# Side-chain swaps in a minibinder against an HxlR-family regulator

Our target was an HxlR-family transcriptional regulator from Bacteroidota.

Target sequence: MKKIVNEDTDCPIKRTLDIIGGKWKLRLISQIGKETRRYGELKKLIPEISEKMLIQELKSLVAFGIVKKKSFKEIPPRVEYTLSEKGFEVLPIIEIMKEFGKAN

Starting minibinder sequence: GEKEKQKMRKLLLKALSKYIKEAKEKIKKAKKDKEEIKKLLNVFQKSKKYAEENDLSLESYENIGNAVFDFYQEMKKLQ

Every structure and every effect on binding here came from a computational prediction, and none was measured.

## Lys77Glu

From what the model said, Lys77Glu likely enhanced binding over the starting design. Position 77 sat on the binder's third helix, and neither the lysine nor the glutamate kept up a contact with the target, so contacts did not explain the gain. The reversed charge may have suited the target's lysine-rich site. This design became the running best.

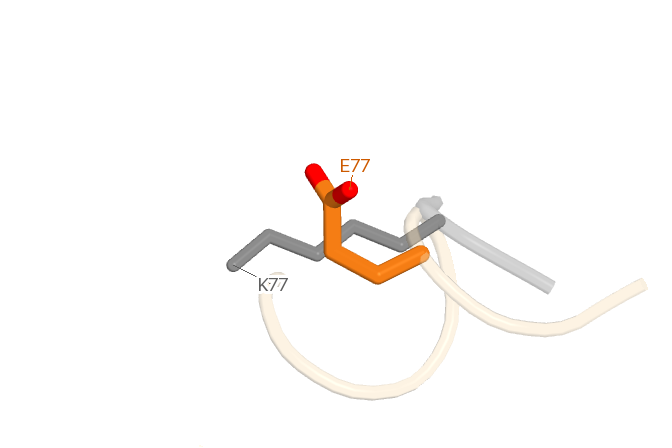
Lys77Glu, with the old side chain in gray and the new in orange; target residues, blue in other close-ups, were too distant to draw. In every panel, a dashed line is a polar contact in that particular model; the discussion ignores those that don't recur across predictions.

## Ile37Leu + Val43Lys + Asn63Leu

Once Ile37Leu + Val43Lys + Asn63Leu was made, the predicted interaction was severely undermined, and the model could no longer place the binder reliably. In the running best, Ile37 on the binder's second helix had no lasting target contact, while Val43 lay against the target's Lys73. On the third helix, Asn63 touched the target's Arg38 and hydrogen-bonded to its Gly40 backbone. Putting a lysine beside a lysine could have hurt, as could losing that hydrogen bond, but we could not separate the swaps.

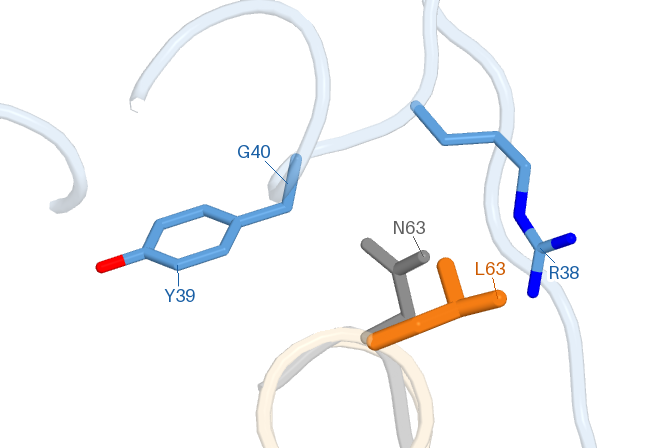
Asn63Leu, laid onto the earlier pose, with the target's Arg38, Tyr39 and Gly40.

## Tyr50Met + Asn63Ile + Ala67Phe

The design Tyr50Met + Asn63Ile + Ala67Phe, assessed against the target, showed a large loss in computed affinity, with no dependable bound arrangement. The binder's Tyr50, on the second helix, had rested on the target's loop at Ile75 and Pro76, and its little Ala67 had nestled against the target's Pro77, Arg78 and Val79. Phenylalanine may have been too bulky there, and isoleucine could not supply Asn63's side-chain hydrogen bond. Any of the three swaps might have contributed, and none was kept.

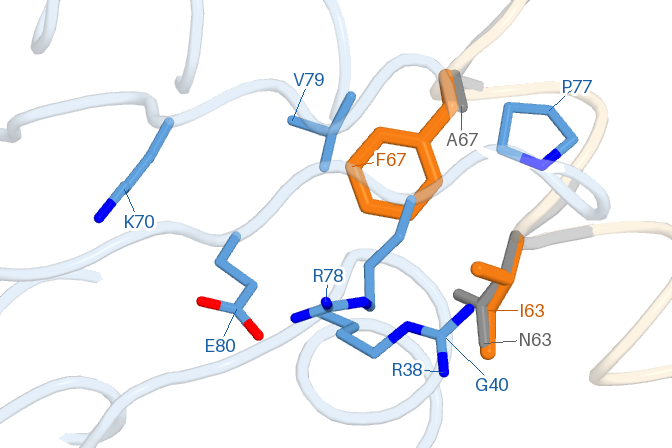
Ala67Phe and Asn63Ile, laid onto the earlier pose, near target residues including Arg38, Gly40, Pro77, Arg78 and Val79.

## Val43Gln + Ile64Met + Asn66Leu

Against the running best, Val43Gln + Ile64Met + Asn66Leu was predicted to leave a poorer binder. Gln43 stayed on the target's Lys73 and added a hydrogen bond to the target's Glu74 backbone. Met64 covered the target's Pro76 and Pro77, as isoleucine had. Leu66 kept the target's Tyr39 and reached its Ile55 and Val79, but gave up a hydrogen bond to its Tyr81.

Elsewhere, the binder's Glu62 gained a salt bridge to the target's Lys43, while the binder's Ser47 left the target's Pro77 and Asn63 lost its bond to the target's backbone. Perhaps the losses outweighed the new contacts. The running best stood.

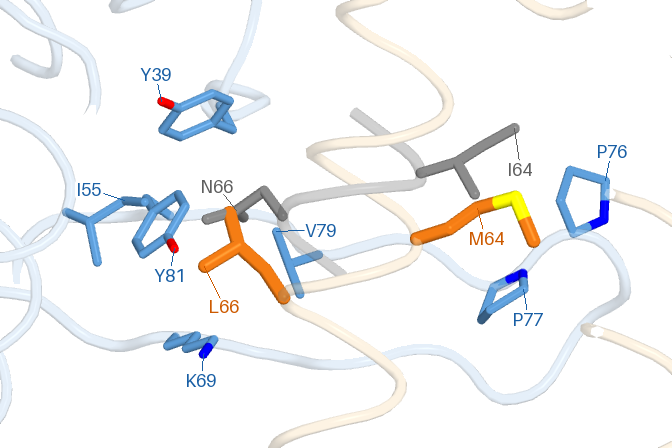
Asn66Leu and Ile64Met, with target residues including Tyr39, Ile55, Pro76, Pro77, Val79 and Tyr81.

## Ala67Glu

For binding to the target, Ala67Glu was predicted to be highly detrimental, and no trustworthy complex emerged. Alanine's methyl group had fitted against the target's Pro77, Arg78 and Val79. You might expect a glutamate to be welcome near an arginine, but this spot probably offered too little room, and too little water, for a longer, charged side chain. Alanine stayed.

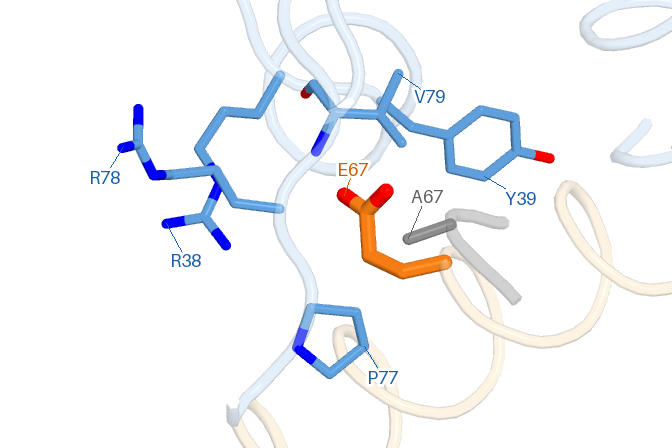
Ala67Glu, with the target's Arg38, Tyr39, Pro77, Arg78 and Val79.

## Asp70Val

The Asp70Val design was predicted to associate with the target far more readily than the running best. Aspartate, on the binder's third helix, had made a salt bridge with the target's Lys69 and a hydrogen bond to its Ser71. Valine gave those up and settled against the target's Tyr39 and Val79. That hydrophobic patch presumably rewarded a nonpolar partner, whereas a charged group pays to shed its water.

The surrounding contacts shifted too. The binder's Glu36 gained a salt bridge to the target's Lys73, Val43 reached the target's Pro77, and Asn66 met the target's Gly40, while the binder's Ser47, Glu59 and Glu62 lost packing. Asp70Val joined Lys77Glu in the running best.

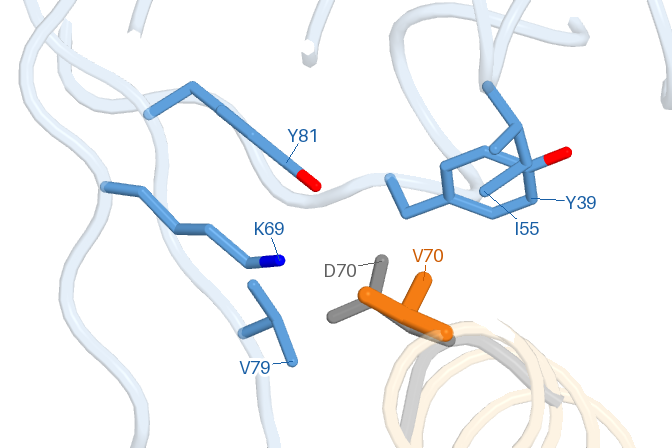
Asp70Val, with the old binder laid onto the new pose, beside the target's Tyr39, Ile55, Lys69, Val79 and Tyr81.

## Val43Trp + Ser47Asn + Phe71Ser

By the model's account, Val43Trp + Ser47Asn + Phe71Ser likely diminished binding greatly, leaving the binder's placement uncertain. Val43 had leaned on the target's Lys73 and Pro77, and Ser47 had only grazed that loop. The binder's Phe71 had spread across the target's Ser71, Lys73 and Val79. Removing that ring may have left a hollow, and tryptophan may have crowded the loop, but neither effect was isolated. The swaps were dropped.

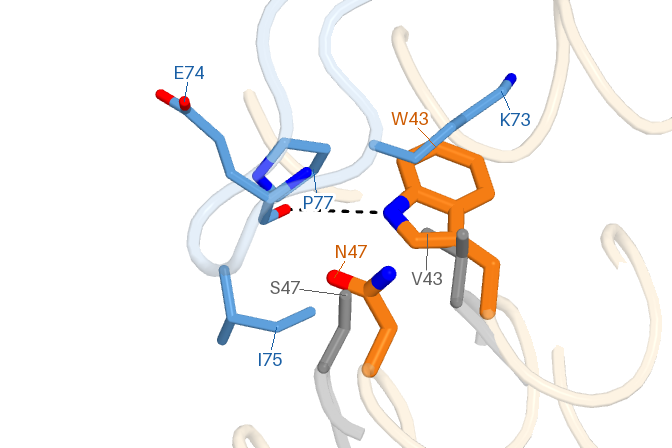
Val43Trp and Ser47Asn, with the target's Lys73, Glu74, Ile75 and Pro77.

## Glu74His

With Glu74His in place, the modelled interaction was badly weakened, and no convincing pose remained. The binder's Glu74, on the third helix, had paired with the target's Lys73 at the start, but in the running best its salt bridge went to the target's Lys69. Histidine is mostly uncharged at neutral pH, so it probably could not replace that attraction. Glutamate was retained.

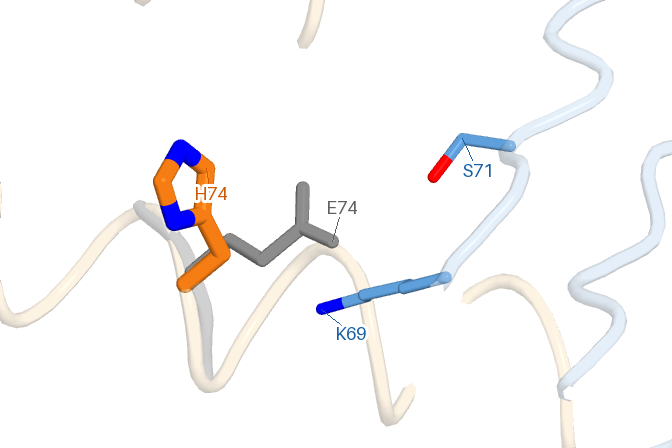
Glu74His, laid onto the earlier pose, with the target's Lys69 and Ser71.

## Asn66Asp

Evaluated against the target, Asn66Asp showed essentially no change in predicted affinity. The new side chain lay against the target's Tyr39 and Gly40, like the old one, and a hydrogen bond to the target's Lys43 became a salt bridge. But its negative charge also sat near the target's Glu51, so attraction and repulsion may have cancelled. The running best kept its asparagine.

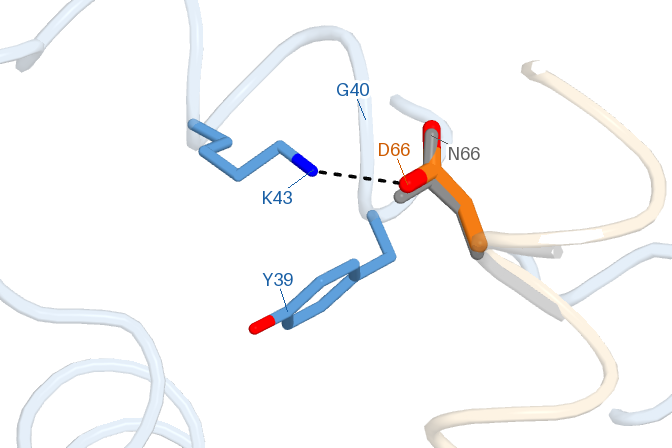
Asn66Asp, with the target's Tyr39, Gly40 and Lys43.

## Phe71Tyr

Compared with the running best, Phe71Tyr was predicted to give a weaker binder. The ring still covered the target's Ser71, Lys73 and Val79, and the added hydroxyl hydrogen-bonded to the target's backbone at Phe72 and Arg78. Meanwhile, though, the binder's Leu40 came off the target's Lys73, and Val43 came off the target's Pro77. Accommodating the hydroxyl seemed to cost more in neighboring packing than it earned, and phenylalanine stayed.

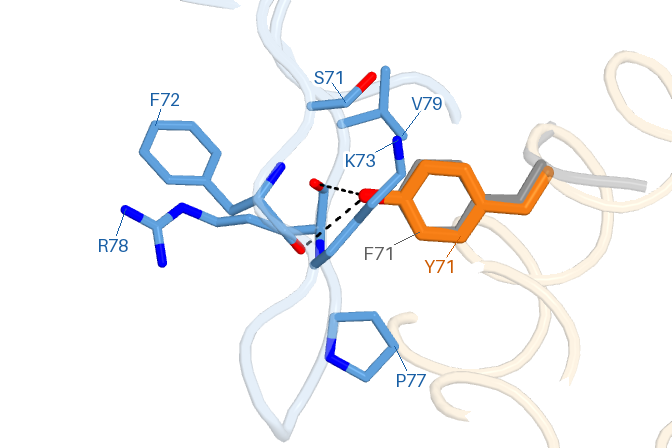
Phe71Tyr, with the target's Ser71, Phe72, Lys73, Pro77, Arg78 and Val79.

## Glu74Arg

For predicted binding, Glu74Arg was very harmful, and the model found no reliable way to seat the binder. Where glutamate had formed a salt bridge with the target's Lys69, arginine would have offered another positive charge. Taken with the histidine result, this suggested that the position needed an acid. The swap was discarded.

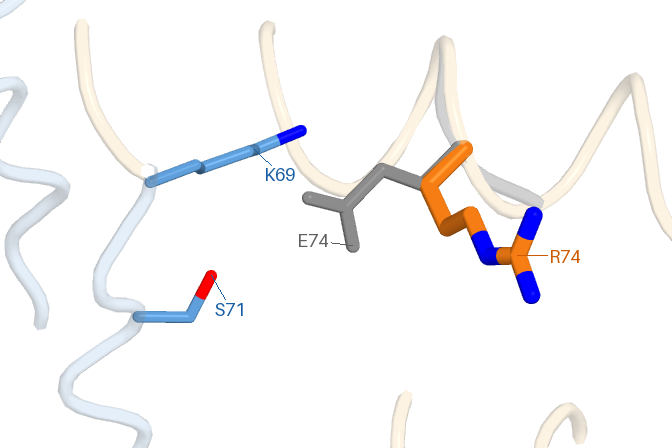
Glu74Arg, laid onto the earlier pose, with the target's Lys69 and Ser71.

## Gln73Glu

The Gln73Glu design was expected to associate about as readily as the running best. At this third-helix position, glutamine and glutamate both rested on the target's Ile55. They have nearly the same shape, so the contact probably depended on their shared carbon stem more than on charge. The swap was not carried forward.

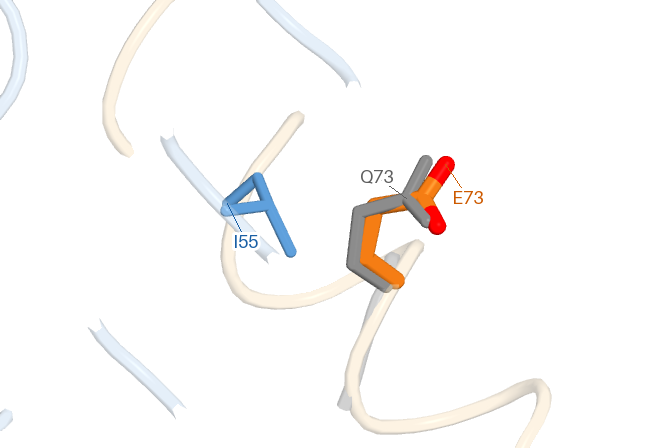
Gln73Glu, with the target's Ile55.

## Tyr50Glu

According to the model, Tyr50Glu likely reduced binding sharply, and the complex lost any well-defined arrangement. Tyrosine had lain over the target's Ile75 and Pro76. Aromatic rings stack well against proline, and a charged glutamate was presumably a poor substitute on that nonpolar stretch of loop. The running best was unchanged.

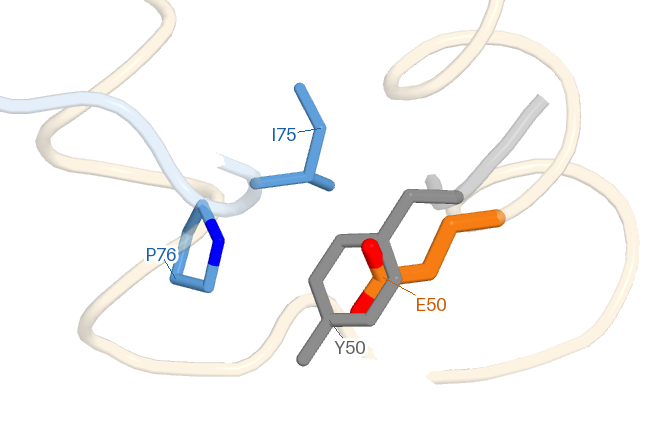
Tyr50Glu, laid onto the earlier pose, with the target's Ile75 and Pro76.

## Val68Met

Once Val68Met was introduced, the computed interaction was weakened. Valine, on the binder's third helix, had only brushed the target's Pro77, and methionine made fuller contact. Yet the binder's Val43 lost that same proline, and its Glu36 lost the salt bridge to the target's Lys73. The longer side chain may have nudged the second helix away from the loop. Valine stayed.

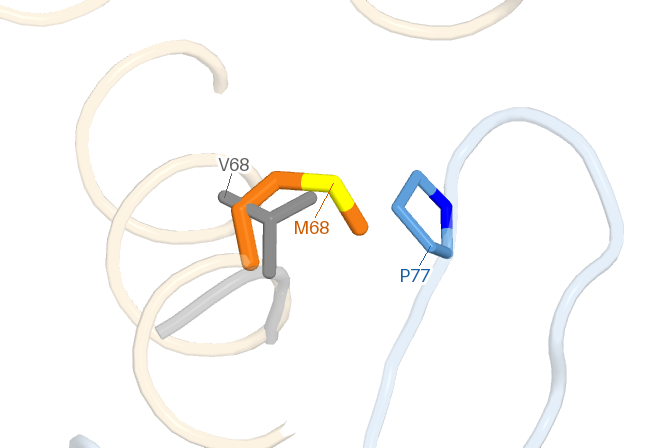
Val68Met, with the target's Pro77.

## Tyr50Met

Modelled against the target, Tyr50Met showed a large loss in affinity. We met this swap earlier in company, and here it stood alone. Methionine held on to the target's Ile75 but lost its Pro76. Since both a charged and a hydrophobic replacement fared badly, the broad, flat ring was probably what mattered. Tyrosine remained.

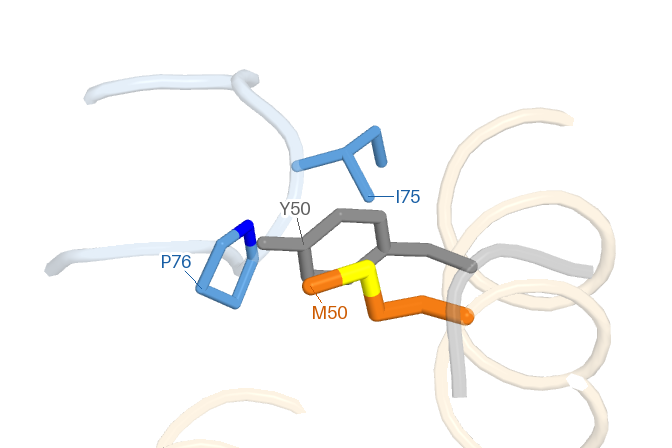
Tyr50Met, with the target's Ile75 and Pro76.

## Lys46Met

Relative to the running best, Lys46Met was predicted to leave binding about the same. From the binder's second helix, either side chain lay against the target's Ile75. Lysine likely made that contact through its hydrocarbon stretch, which methionine could imitate without the charge. The running best kept lysine.

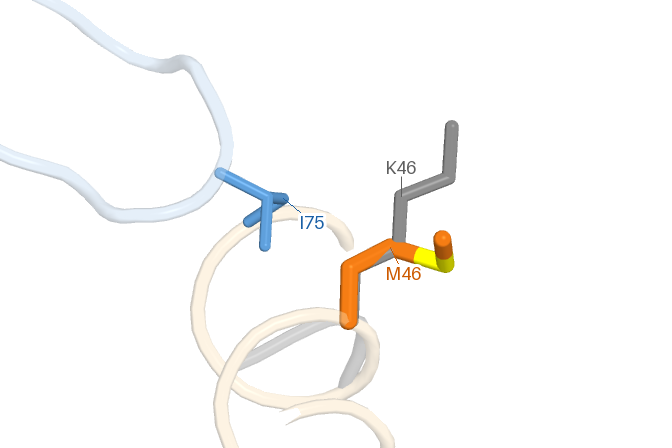
Lys46Met, with the target's Ile75.

## Asn66Asp + Glu74Asp + Met75Ile

For binding to the target, Asn66Asp + Glu74Asp + Met75Ile was predicted to be beneficial. Asp66 again replaced a hydrogen bond to the target's Lys43 with a salt bridge, close to the target's Glu51. Asp74 preserved the bridge to the target's Lys69 with a shorter side chain, and binder position 75 had no consistent target contact before or after. Farther along, the binder's Glu77 now touched the target's Lys59.

Asn66Asp alone had been neutral, so the gain presumably required at least one of the other swaps, though we could not say which. All three entered the running best.

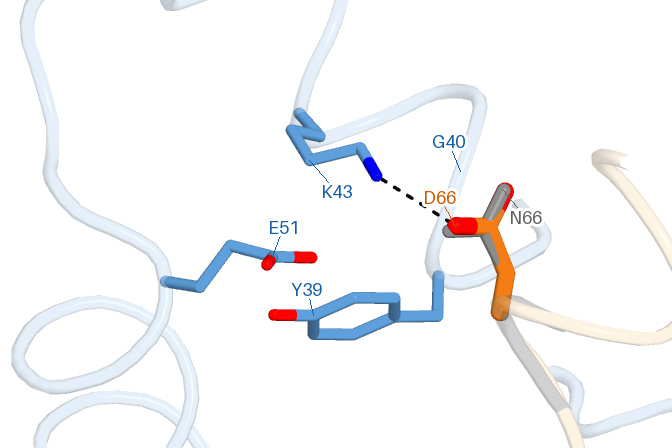
Asn66Asp, with the target's Tyr39, Gly40, Lys43 and Glu51.

## Asn63Thr + Asp66Arg + Ala67Ile

The Asn63Thr + Asp66Arg + Ala67Ile design was predicted to associate far less readily than the running best. Thr63 lost asparagine's faint touch on the target's Arg38 and Pro77. Arg66 traded the salt bridge with the target's Lys43 for one with its Glu51, and Ile67 added the target's Tyr39 and Val79 to alanine's contacts.

The binder's Glu59 gained a bridge to the target's Lys44, but Ile64 slipped off the target's Pro77, and the binder's Phe69 left the target's Tyr39 and Glu51. Extra bulk at position 67 may have lifted the helix, although the other swaps could have shared the blame. None was kept.

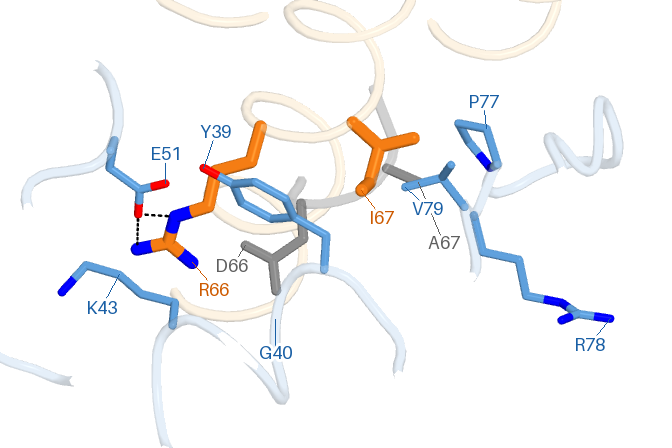
Ala67Ile and Asp66Arg, with target residues including Tyr39, Lys43, Glu51, Pro77, Arg78 and Val79.

## The final design and what the predictions favored

The overall best carried Asn66Asp + Asp70Val + Glu74Asp + Met75Ile + Lys77Glu. It was predicted to bind far better than the start, with a confidently modelled interface.

Final sequence: GEKEKQKMRKLLLKALSKYIKEAKEKIKKAKKDKEEIKKLLNVFQKSKKYAEENDLSLESYENIGDAVFVFYQDIKELQ

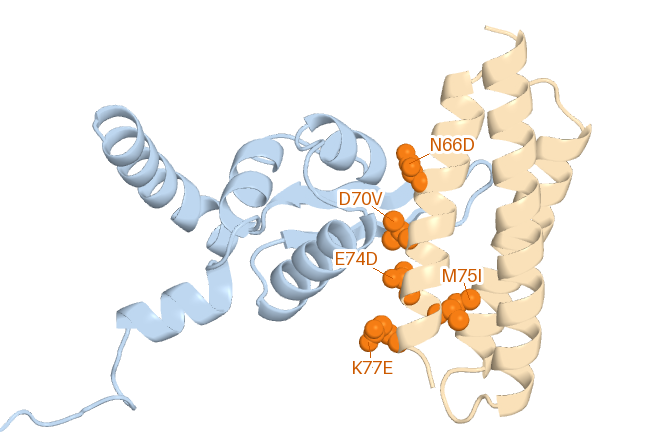
The whole final complex, with the target in pale blue, the binder in pale orange and side chains that differ from the start as orange spheres.

So what did this target want? The predictions favored a closely fitted, nonpolar center. That meant valine at binder position 70 against the target's Tyr39 and Val79, an aromatic ring at 50 over the target's Ile75 and Pro76, phenylalanine at 71, and a small alanine at 67. The binder's Leu40, Val43 and Ile64 completed the packing around the target's loop, while its Phe69 covered the target's Tyr39, Glu51 and Ile55.

Around that center, they favored acids facing lysines. The clearest case was binder position 74, where glutamate or aspartate paired with the target's Lys69. In the final complex, the binder's Glu36, Asp66 and Glu77 also bridged to the target's Lys73, Lys43 and Lys59, respectively. Binder positions 46 and 73 each tolerated a replacement of similar shape.

The predictions argued against removing the binder's ring at 50 or its acid at 74, enlarging 67 or 68, and adding a hydroxyl at 71. Several designs gained a local contact, lost packing elsewhere and ranked lower, so a new contact was best judged by what happened to the rest of the interface.